Biochemist: One phenylalanine of the target sits among binder residues from all three CDRs. The target is a T9SS C-terminal target domain-containing protein from Chryseotalea sanaruensis, and the binder is a nanobody, numbered sequentially along its chain.

The target sequence is: MTNARSLQITPDCDQFNVKVTVDQNNKVVLEVTGLKGKQLLHLVGNKGFAKQNISEEELNNLGKGSYVLIVIDQKGSENFCQKHVDFTIN

The starting nanobody is: QVQLVESGGGLVQAGGSLRLSCAASGNIGSINSMGWYRQTPGSQRELVATINSRNGNYAGNTNYVDSVKGRFTISGDNAKNTVYLQMSSLKPEDTAVYYCNLFEMNDDLEFIGFYWGQGTQVTVSS

The predicted pose of the binder on its target:
């Protein structure tokens, strides 16, 4: 029985995975697998804070707060994958 | 400014289905991602599903958290600036406030805005 695909998902986005952990020193560790194109990072914090094209180094200098990291795999001008990951700096 | 309004939440028995809607209003950028997060009291919001759009065309690029794969489907209605979360085979652990979000970019994938809806309660009884 070949039922039940409500949406067609591209395999490239299925393999694109992101994990964020925050260590005991409040250092942010970003693990990205399946990246096929250019990595772009955008960060949104609580209370309206936002930073475009944040670097992984800048992630390690964040102040206390709650954040959403948006991780983009830009594979072409009209093709991209993205994942959103919540984390908190205490 | 973009505004997001969720609807479709409610009380349902385990094994049942609900369809959430999120209507976006305002001037939305040509490249965006809409998605659903959920939150229980005392926890951080958890991503549930996302769908990408280019020029109002919701196609192809979806993502789901593992716990909902095969049960939830995110889709978009290009004409209405609306995304849907079809939830099936619901379980008590799916009980949460579900929040729509929109992340928008320009054609160079530069950040424009990130927005949350007010939330809609989904309660799954056993």
């Amino acid at each position: 029985m070949t039922n039940a695909r409500s949406l067609q998902i591209t395999p490239d986005c299925d393999q694109f995975n992101v994990k964020v952990t925050v260590d005991q020193n409040n250092k942010v560790v970003l693990e990205v697998t399946g990246l096929k194109g250019k990595q772009l990072l955008h960060l949104v914090g609580n209370k309206g804070f936002a930073k475009q094209n944040i670097s992984e180094e800048e992630l390690n200098n964040l102040g206390k707060g709650s954040y959403v990291l948006i991780v983009i795999d830009q594979k072409g001008s009209e093709n991209f994958c993205q994942k959103h990951v919540d984390f908190t700096i205490n | 400014q973009v505004q997001l309004v969720e609807s479709g939440g409610g009380l349902v028995q385990a094994g049942g289905s609900l369809r959430l809607s999120c209507a976006a209003s305002g001037n939305i950028g040509s490249i965006n991602s809409m998605g659903w997060y959920r939150q229980t009291p005392g926890s951080q919001r958890e991503l549930v599903a996302t769908i990408n759009s280019r020029n109002g065309n919701y196609a192809g690029n979806t993502n789901y958290v593992d716990s909902v794969k095969g049960r939830f489907t995110i889709s978009g209605d290009n004409a209405k600036n609306t995304v849907y979360l079809q939830m099936s085979s619901l379980k008590p652990e799916d009980t949460a406030v579900y929040y729509c979000n929109l992340f928008e970019m320009n054609d160079d994938l530069e950040f424009i805005g990130f927005y949350w809806g007010q939330g809609t309660q989904v309660t799954v009884s056993s």

Structural biologist: That is the target's F80, in a site made mostly of strands. All structures and binding effects here are computed predictions, not experimental findings.

Biochemist: The first step is L to P at position 109 of the binder's CDR3. The leucine rests on the target's L40, Q74 and F80, and its backbone hydrogen-bonds to H42. Does proline make the binder stickier?

Structural biologist: No, it is predicted to be less sticky, with no reliable pose. Proline offers less reach and constrains the backbone, and either could disturb this contact.

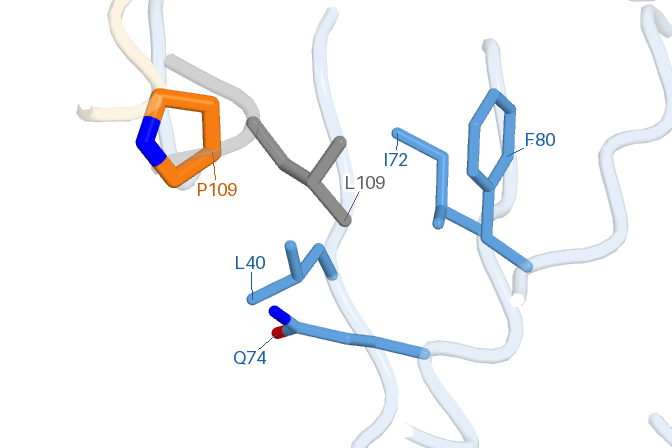
L to P at position 109, overlaid on the earlier pose, with the old side chain gray, the new one orange, and target L40, I72, Q74 and F80 blue. The close-ups each come from a single predicted structure, whose polar contacts are dashed; the description keeps to bonds found in a majority of the models.

Biochemist: N101 in CDR3 only grazes the target's H84. Does N to D at position 101 give a better or a worse binder?

Structural biologist: Neither; it is predicted to stay comparable. Aspartate hydrogen-bonds to H84 and lies against it, perhaps only offsetting the cost of shielding a charge from water. The starting design remains the running best.

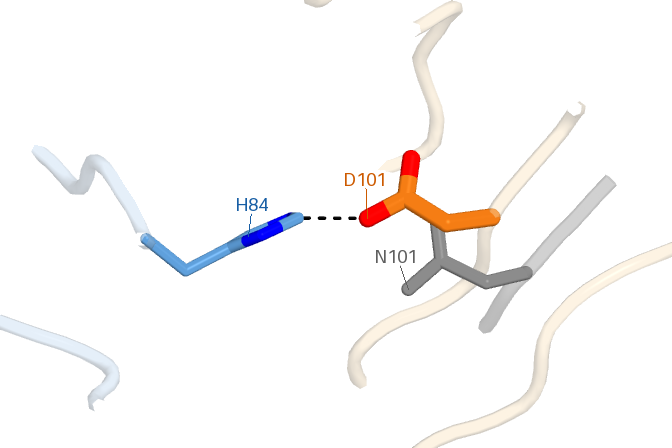
N to D at position 101, beside target H84.

Biochemist: Consider R to K at position 54 with D to S at position 108. R54 in CDR2 hydrogen-bonds to the target's S77 backbone and touches E78; D108 in CDR3 has no lasting contact. Worth it?

Structural biologist: Probably, yes. A gain is predicted, and both mutations carry forward. K54 forms a salt bridge with E78, and the binder's Q44 gains a hydrogen bond to the target's D86 backbone. S108 still has no steady partner. The charge pairing may help, but neither mutation is tested alone.

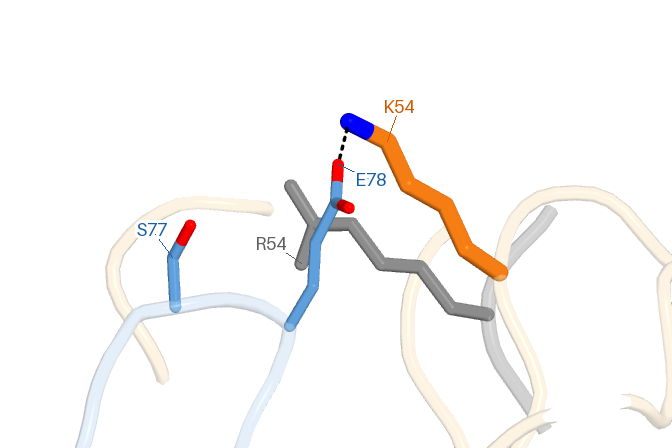
R to K at position 54, near target S77 and E78.

Biochemist: F111 in CDR3 covers the target's H42, V44, A50 and Q52. With F to I at position 111, would binding suffer?

Structural biologist: Yes, it is expected to. Isoleucine keeps H42 and the backbone hydrogen bond to Q52, but loses V44 and A50, and the pose shifts. A short, branched side chain apparently cannot span the patch as the ring does.

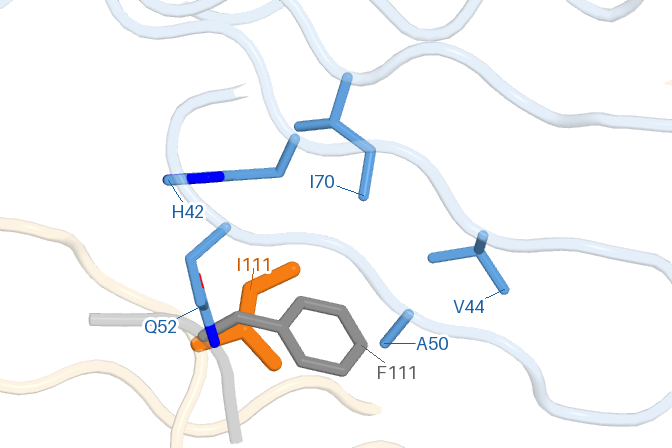
F to I at position 111, with target H42, V44, A50, Q52 and I70.

Biochemist: S33 in CDR1 touches the target's F80 and Q82 and hydrogen-bonds to Q82. After S to G at position 33, how well does it bind?

Structural biologist: Probably less well, and no dependable pose emerges. Glycine removes the hydroxyl and loosens the backbone, so a small polar anchor is likely lost.

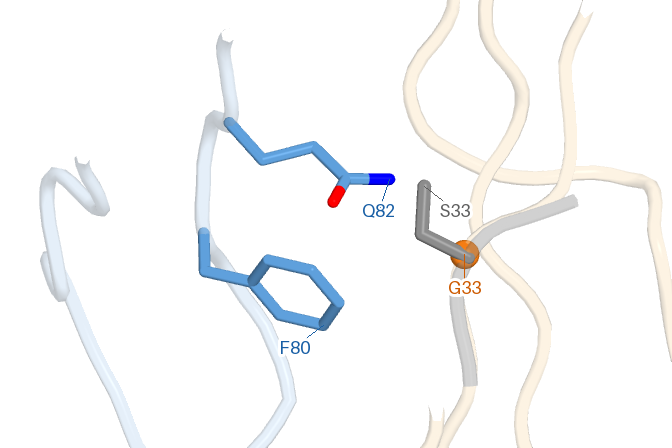
S to G at position 33, near target F80 and Q82.

Biochemist: How does S to N at position 33, with F to S at position 111, rank against the running best? These are the Q82 partner and the ring over V44 and A50.

Structural biologist: Below it in predicted binding. N33 still bonds to Q82 but loses F80, while S111 keeps only H42 and the backbone bond to Q52. Uncovering the hydrophobic patch is a plausible cause, though either mutation could contribute.

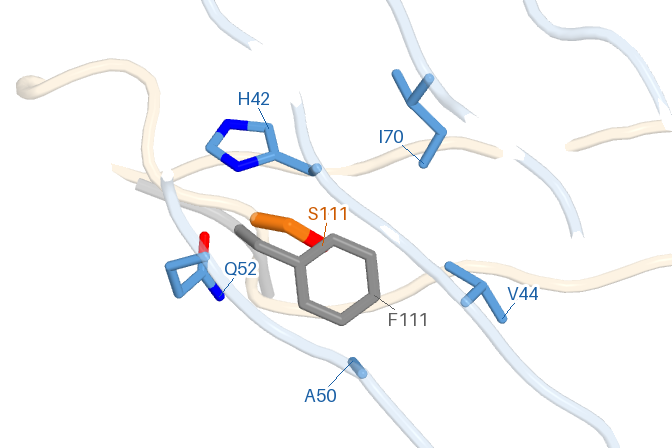
F to S at position 111, with target H42, V44, A50, Q52 and I70.

Biochemist: In CDR3, F103 contacts the target's H42, I70, I72 and Q82, while D107 brushes S77. Do F to Y at position 103 and D to P at position 107 make it stickier?

Structural biologist: No, less sticky in the prediction. The pose moves, Y103 touches I70 and H84, and the binder's S33 loses Q82. P107 still just brushes S77. The added hydroxyl may fit poorly here, but proline could also reshape the loop.

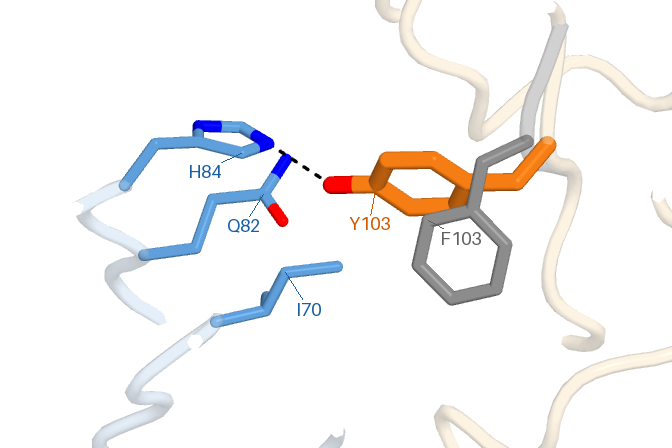
F to Y at position 103, with the old binder overlaid on the new pose near target I70, Q82 and H84.

Biochemist: Take F to W at position 111 and F to L at position 114. F111 spans H42 to A50 and Q52; F114, also in CDR3, lies on the target's V44, V68, I70 and H84. Better or worse?

Structural biologist: A far worse binder is predicted, without a credible pose. Both replacements are hydrophobic, so shape probably matters: tryptophan may crowd its site, or leucine may underfill its own.

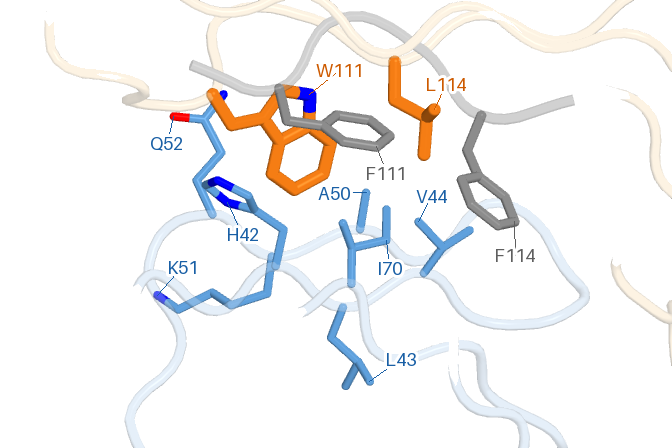
F to W at position 111 and F to L at position 114, with target H42, L43, V44, A50, K51, Q52 and I70.

Biochemist: What about I to L at position 31, where CDR1 touches the target's F80, plus F to E at position 111, over V44 and A50? Worth it?

Structural biologist: Probably not; binding is predicted to fall sharply, and the pose is uncertain. A carboxylate on a hydrophobic patch is the likelier culprit, though the leucine's effect is not separated.

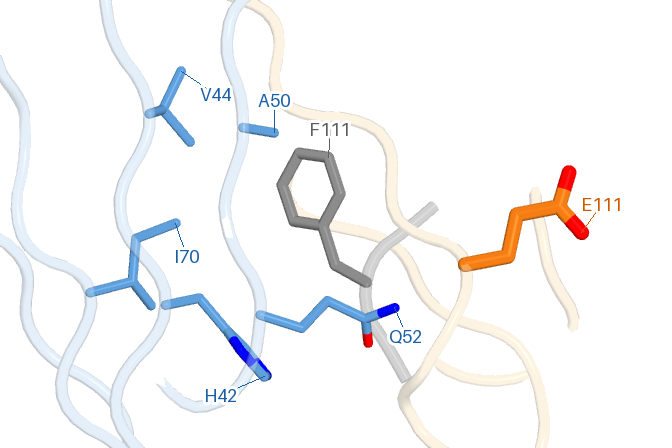
F to E at position 111, overlaid on the earlier pose with target H42, V44, A50, Q52 and I70.

Biochemist: If that same ring over V44 and A50 changes alone, F to D at position 111, would binding suffer?

Structural biologist: Yes, severely, by the prediction, again with no trustworthy pose. This mutation suffices by itself, probably because it removes the ring and brings charge to a nonpolar surface.

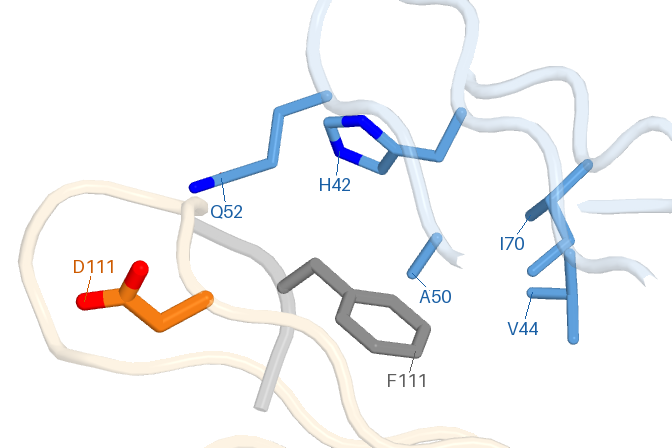
F to D at position 111, overlaid on the earlier pose with target H42, V44, A50, Q52 and I70.

Biochemist: N32 in CDR1 skims the target's F80; N52 in CDR2 rests on it and hydrogen-bonds to its backbone. After N to F at position 32 and N to M at position 52, how well does it bind?

Structural biologist: Probably less well. F32 finds no steady partner, and M52 touches F80 and Q82 without the hydrogen bond. The pose shifts, and the binder's Y37 loses its bond to the H84 backbone. Extra hydrophobic contact may not replace a well-placed amide, though both mutations remain suspects.

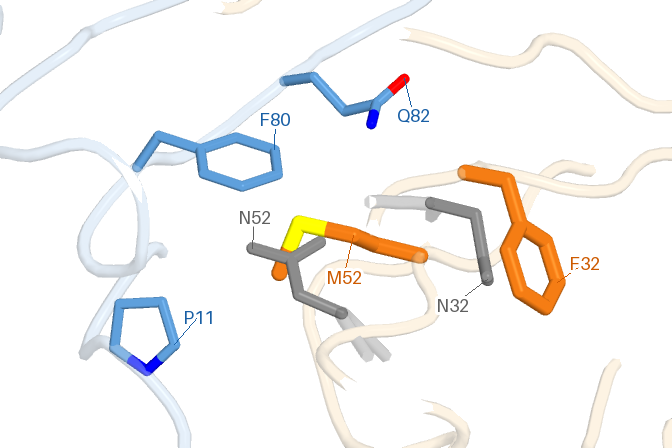
N to M at position 52 and N to F at position 32, with target P11, F80 and Q82.

Biochemist: Back at the leucine on L40, Q74 and F80, where does L to F at position 109 rank?

Structural biologist: Above the running best in predicted binding, so it carries forward. The ring keeps those contacts and the backbone bond to H42, and adds I72 and S77. Fuller coverage seems to outweigh a lost salt bridge between the binder's R45 and the target's D86.

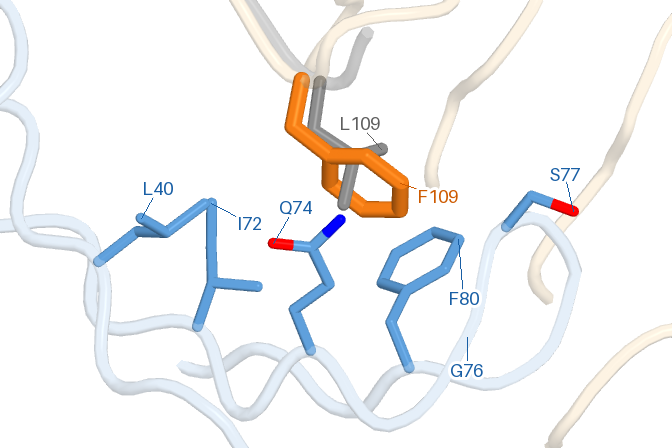
L to F at position 109, with target L40, I72, Q74, G76, S77 and F80.

Biochemist: Does F to L at position 103, replacing the ring against H42, I70, I72 and Q82, make it stickier?

Structural biologist: Yes, it is predicted to be stickier, and becomes the running best. Leucine touches only I70 and Q82, and the binder's Q44 and N101 lose hydrogen bonds. However, its S33 gains contact with F80, and K54 bonds to S77. A smaller hydrophobe may let the neighboring loops settle better.

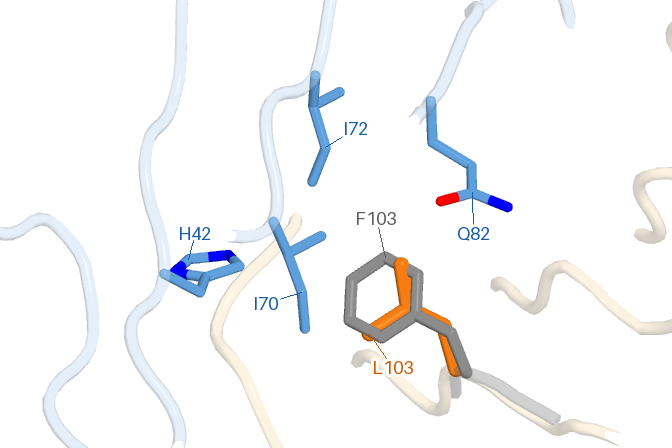
F to L at position 103, with target H42, I70, I72 and Q82.

Biochemist: N32 still skims F80, and N52 bonds to that residue's backbone. Do N to V at position 32 and N to Y at position 52 give a better or a worse binder?

Structural biologist: Much worse, as modelled. V32 has no stable contact, and Y52 touches F80 without the hydrogen bond. The pose shifts and K54 loosens its hold on S77, despite new contacts elsewhere. This again suggests the amide matters, without isolating it.

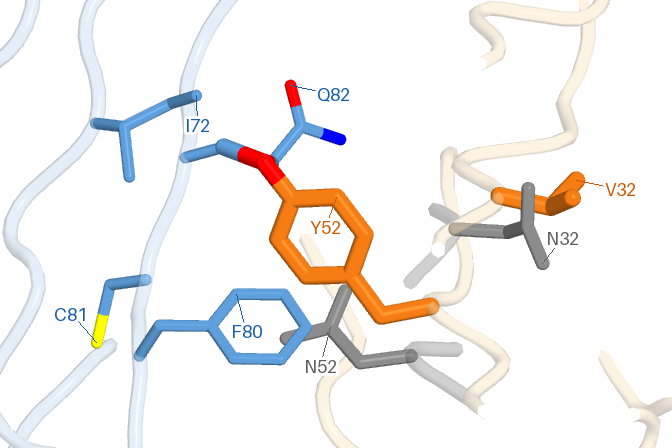
N to Y at position 52 and N to V at position 32, with target I72, F80, C81 and Q82.

Biochemist: Is F to K at position 114 worth it, where the ring lies on V44, V68, I70 and H84?

Structural biologist: Probably not; a steep drop is predicted, with no convincing pose. Those valines and the isoleucine offer lysine's charge no partner, which likely makes burial costly.

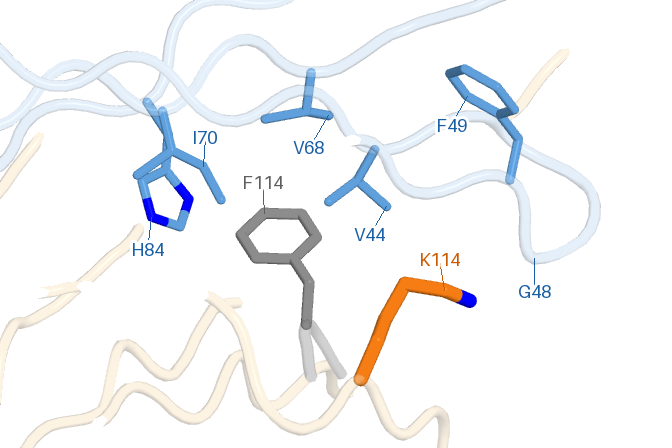
F to K at position 114, with target V44, G48, F49, V68, I70 and H84.

Biochemist: N101 grazes H84, and F111 now covers H42, V44, A50 and I70. With N to I at position 101 and F to N at position 111, would binding suffer?

Structural biologist: Yes, a large loss is predicted, and no pose is secure. That fits a need for the ring at 111, although I101 may add to the damage.

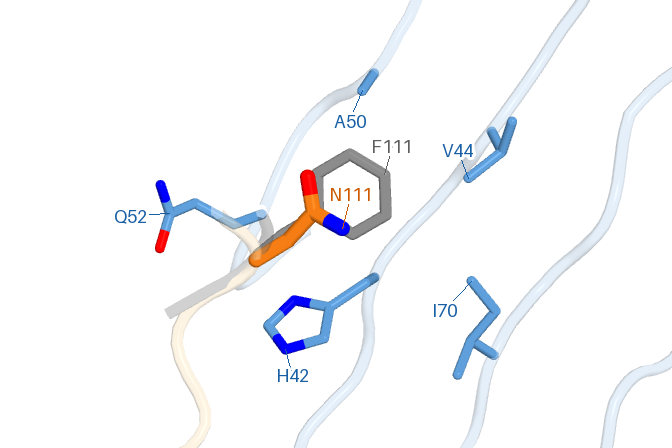
F to N at position 111, with target H42, V44, A50, Q52 and I70.

Biochemist: L103 sits against I70 and Q82. After L to R at position 103, how well does it bind?

Structural biologist: Probably far less well, with no reliable placement. Arginine is long and charged, an apparent mismatch for a spot that favors a compact hydrophobe.

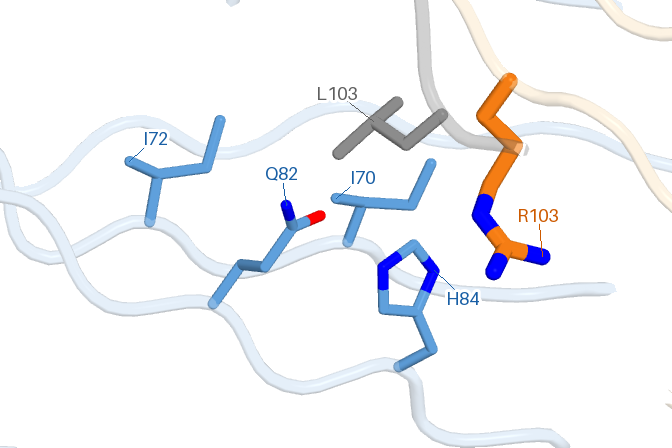
L to R at position 103, with target I70, I72, Q82 and H84.

Biochemist: How does N to H at position 52 with F to P at position 114 rank? They replace the partner of the F80 backbone and the ring on V44, V68, I70 and H84.

Structural biologist: Far below the running best in the prediction, with the pose unresolved. Proline could uncover the patch and bend the loop, while histidine could miss the hydrogen bond; their shares are unknown.

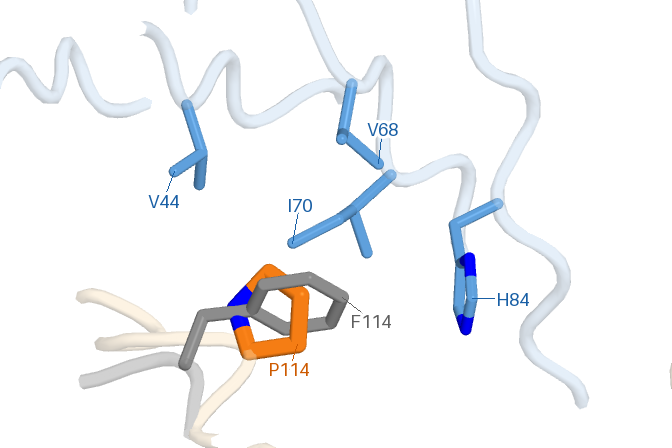
F to P at position 114, overlaid on the earlier pose with target V44, V68, I70 and H84.

Biochemist: Does N to H at position 101, where asparagine only grazes H84, make it stickier?

Structural biologist: No, it is predicted to be much less sticky. H101 lies against H84, and the binder's N61 gains bonds to the target's E78 and N79 backbone, but S33 no longer nestles against F80 and Q82. The ring may crowd the interface, though these contacts hardly explain so large a loss.

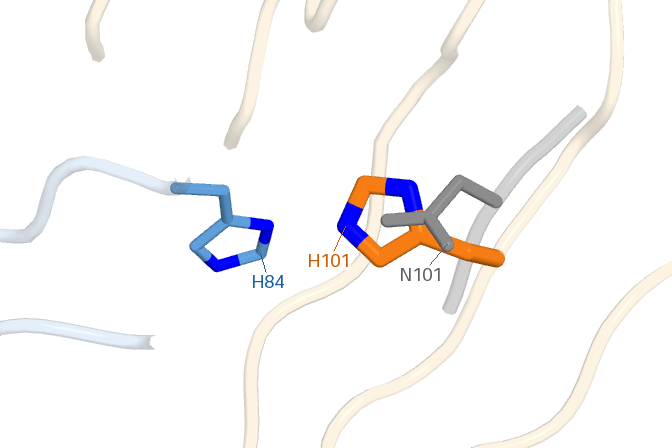
N to H at position 101, beside target H84.

Biochemist: Which design is best overall?

Structural biologist: The one carrying K54, L103, S108 and F109. It has a confidently modelled interface and is predicted to bind far better than the start.

Its sequence is: QVQLVESGGGLVQAGGSLRLSCAASGNIGSINSMGWYRQTPGSQRELVATINSKNGNYAGNTNYVDSVKGRFTISGDNAKNTVYLQMSSLKPEDTAVYYCNLLEMNDSFEFIGFYWGQGTQVTVSS

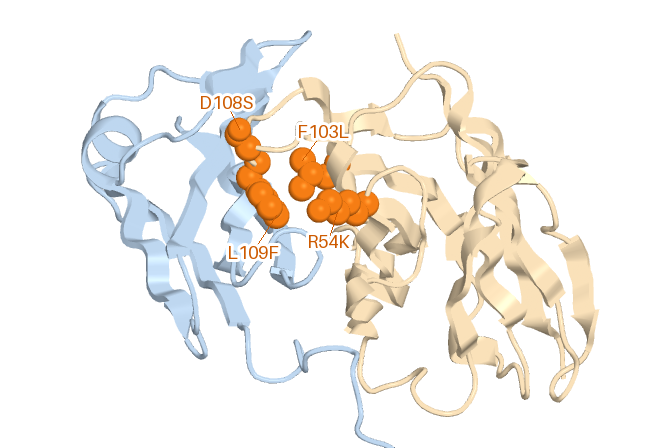
The final complex, with the target pale blue, the binder pale orange, and side chains that differ from the start as orange spheres.

Biochemist: What does this target want from a binder?

Structural biologist: The predictions favor hydrophobic CDR3 side chains sized to each patch. That means phenylalanine at 109 over the target's L40, I72 and F80, at 111 over H42, V44 and A50, and at 114 over V44, V68, I70 and H84, with the smaller leucine at 103 against I70.

Around them, they favor small polar partners: the binder's S33 for Q82 and, on evidence from paired mutations, N52 for the F80 backbone. Lysine at 54 beside S77 and E78 looks suitable, though its gain comes jointly with S108. They disfavor charge at 103, 111 or 114, proline at 109, glycine at 33 and histidine at 101. Added contacts seem to help only when the neighboring anchors stay seated.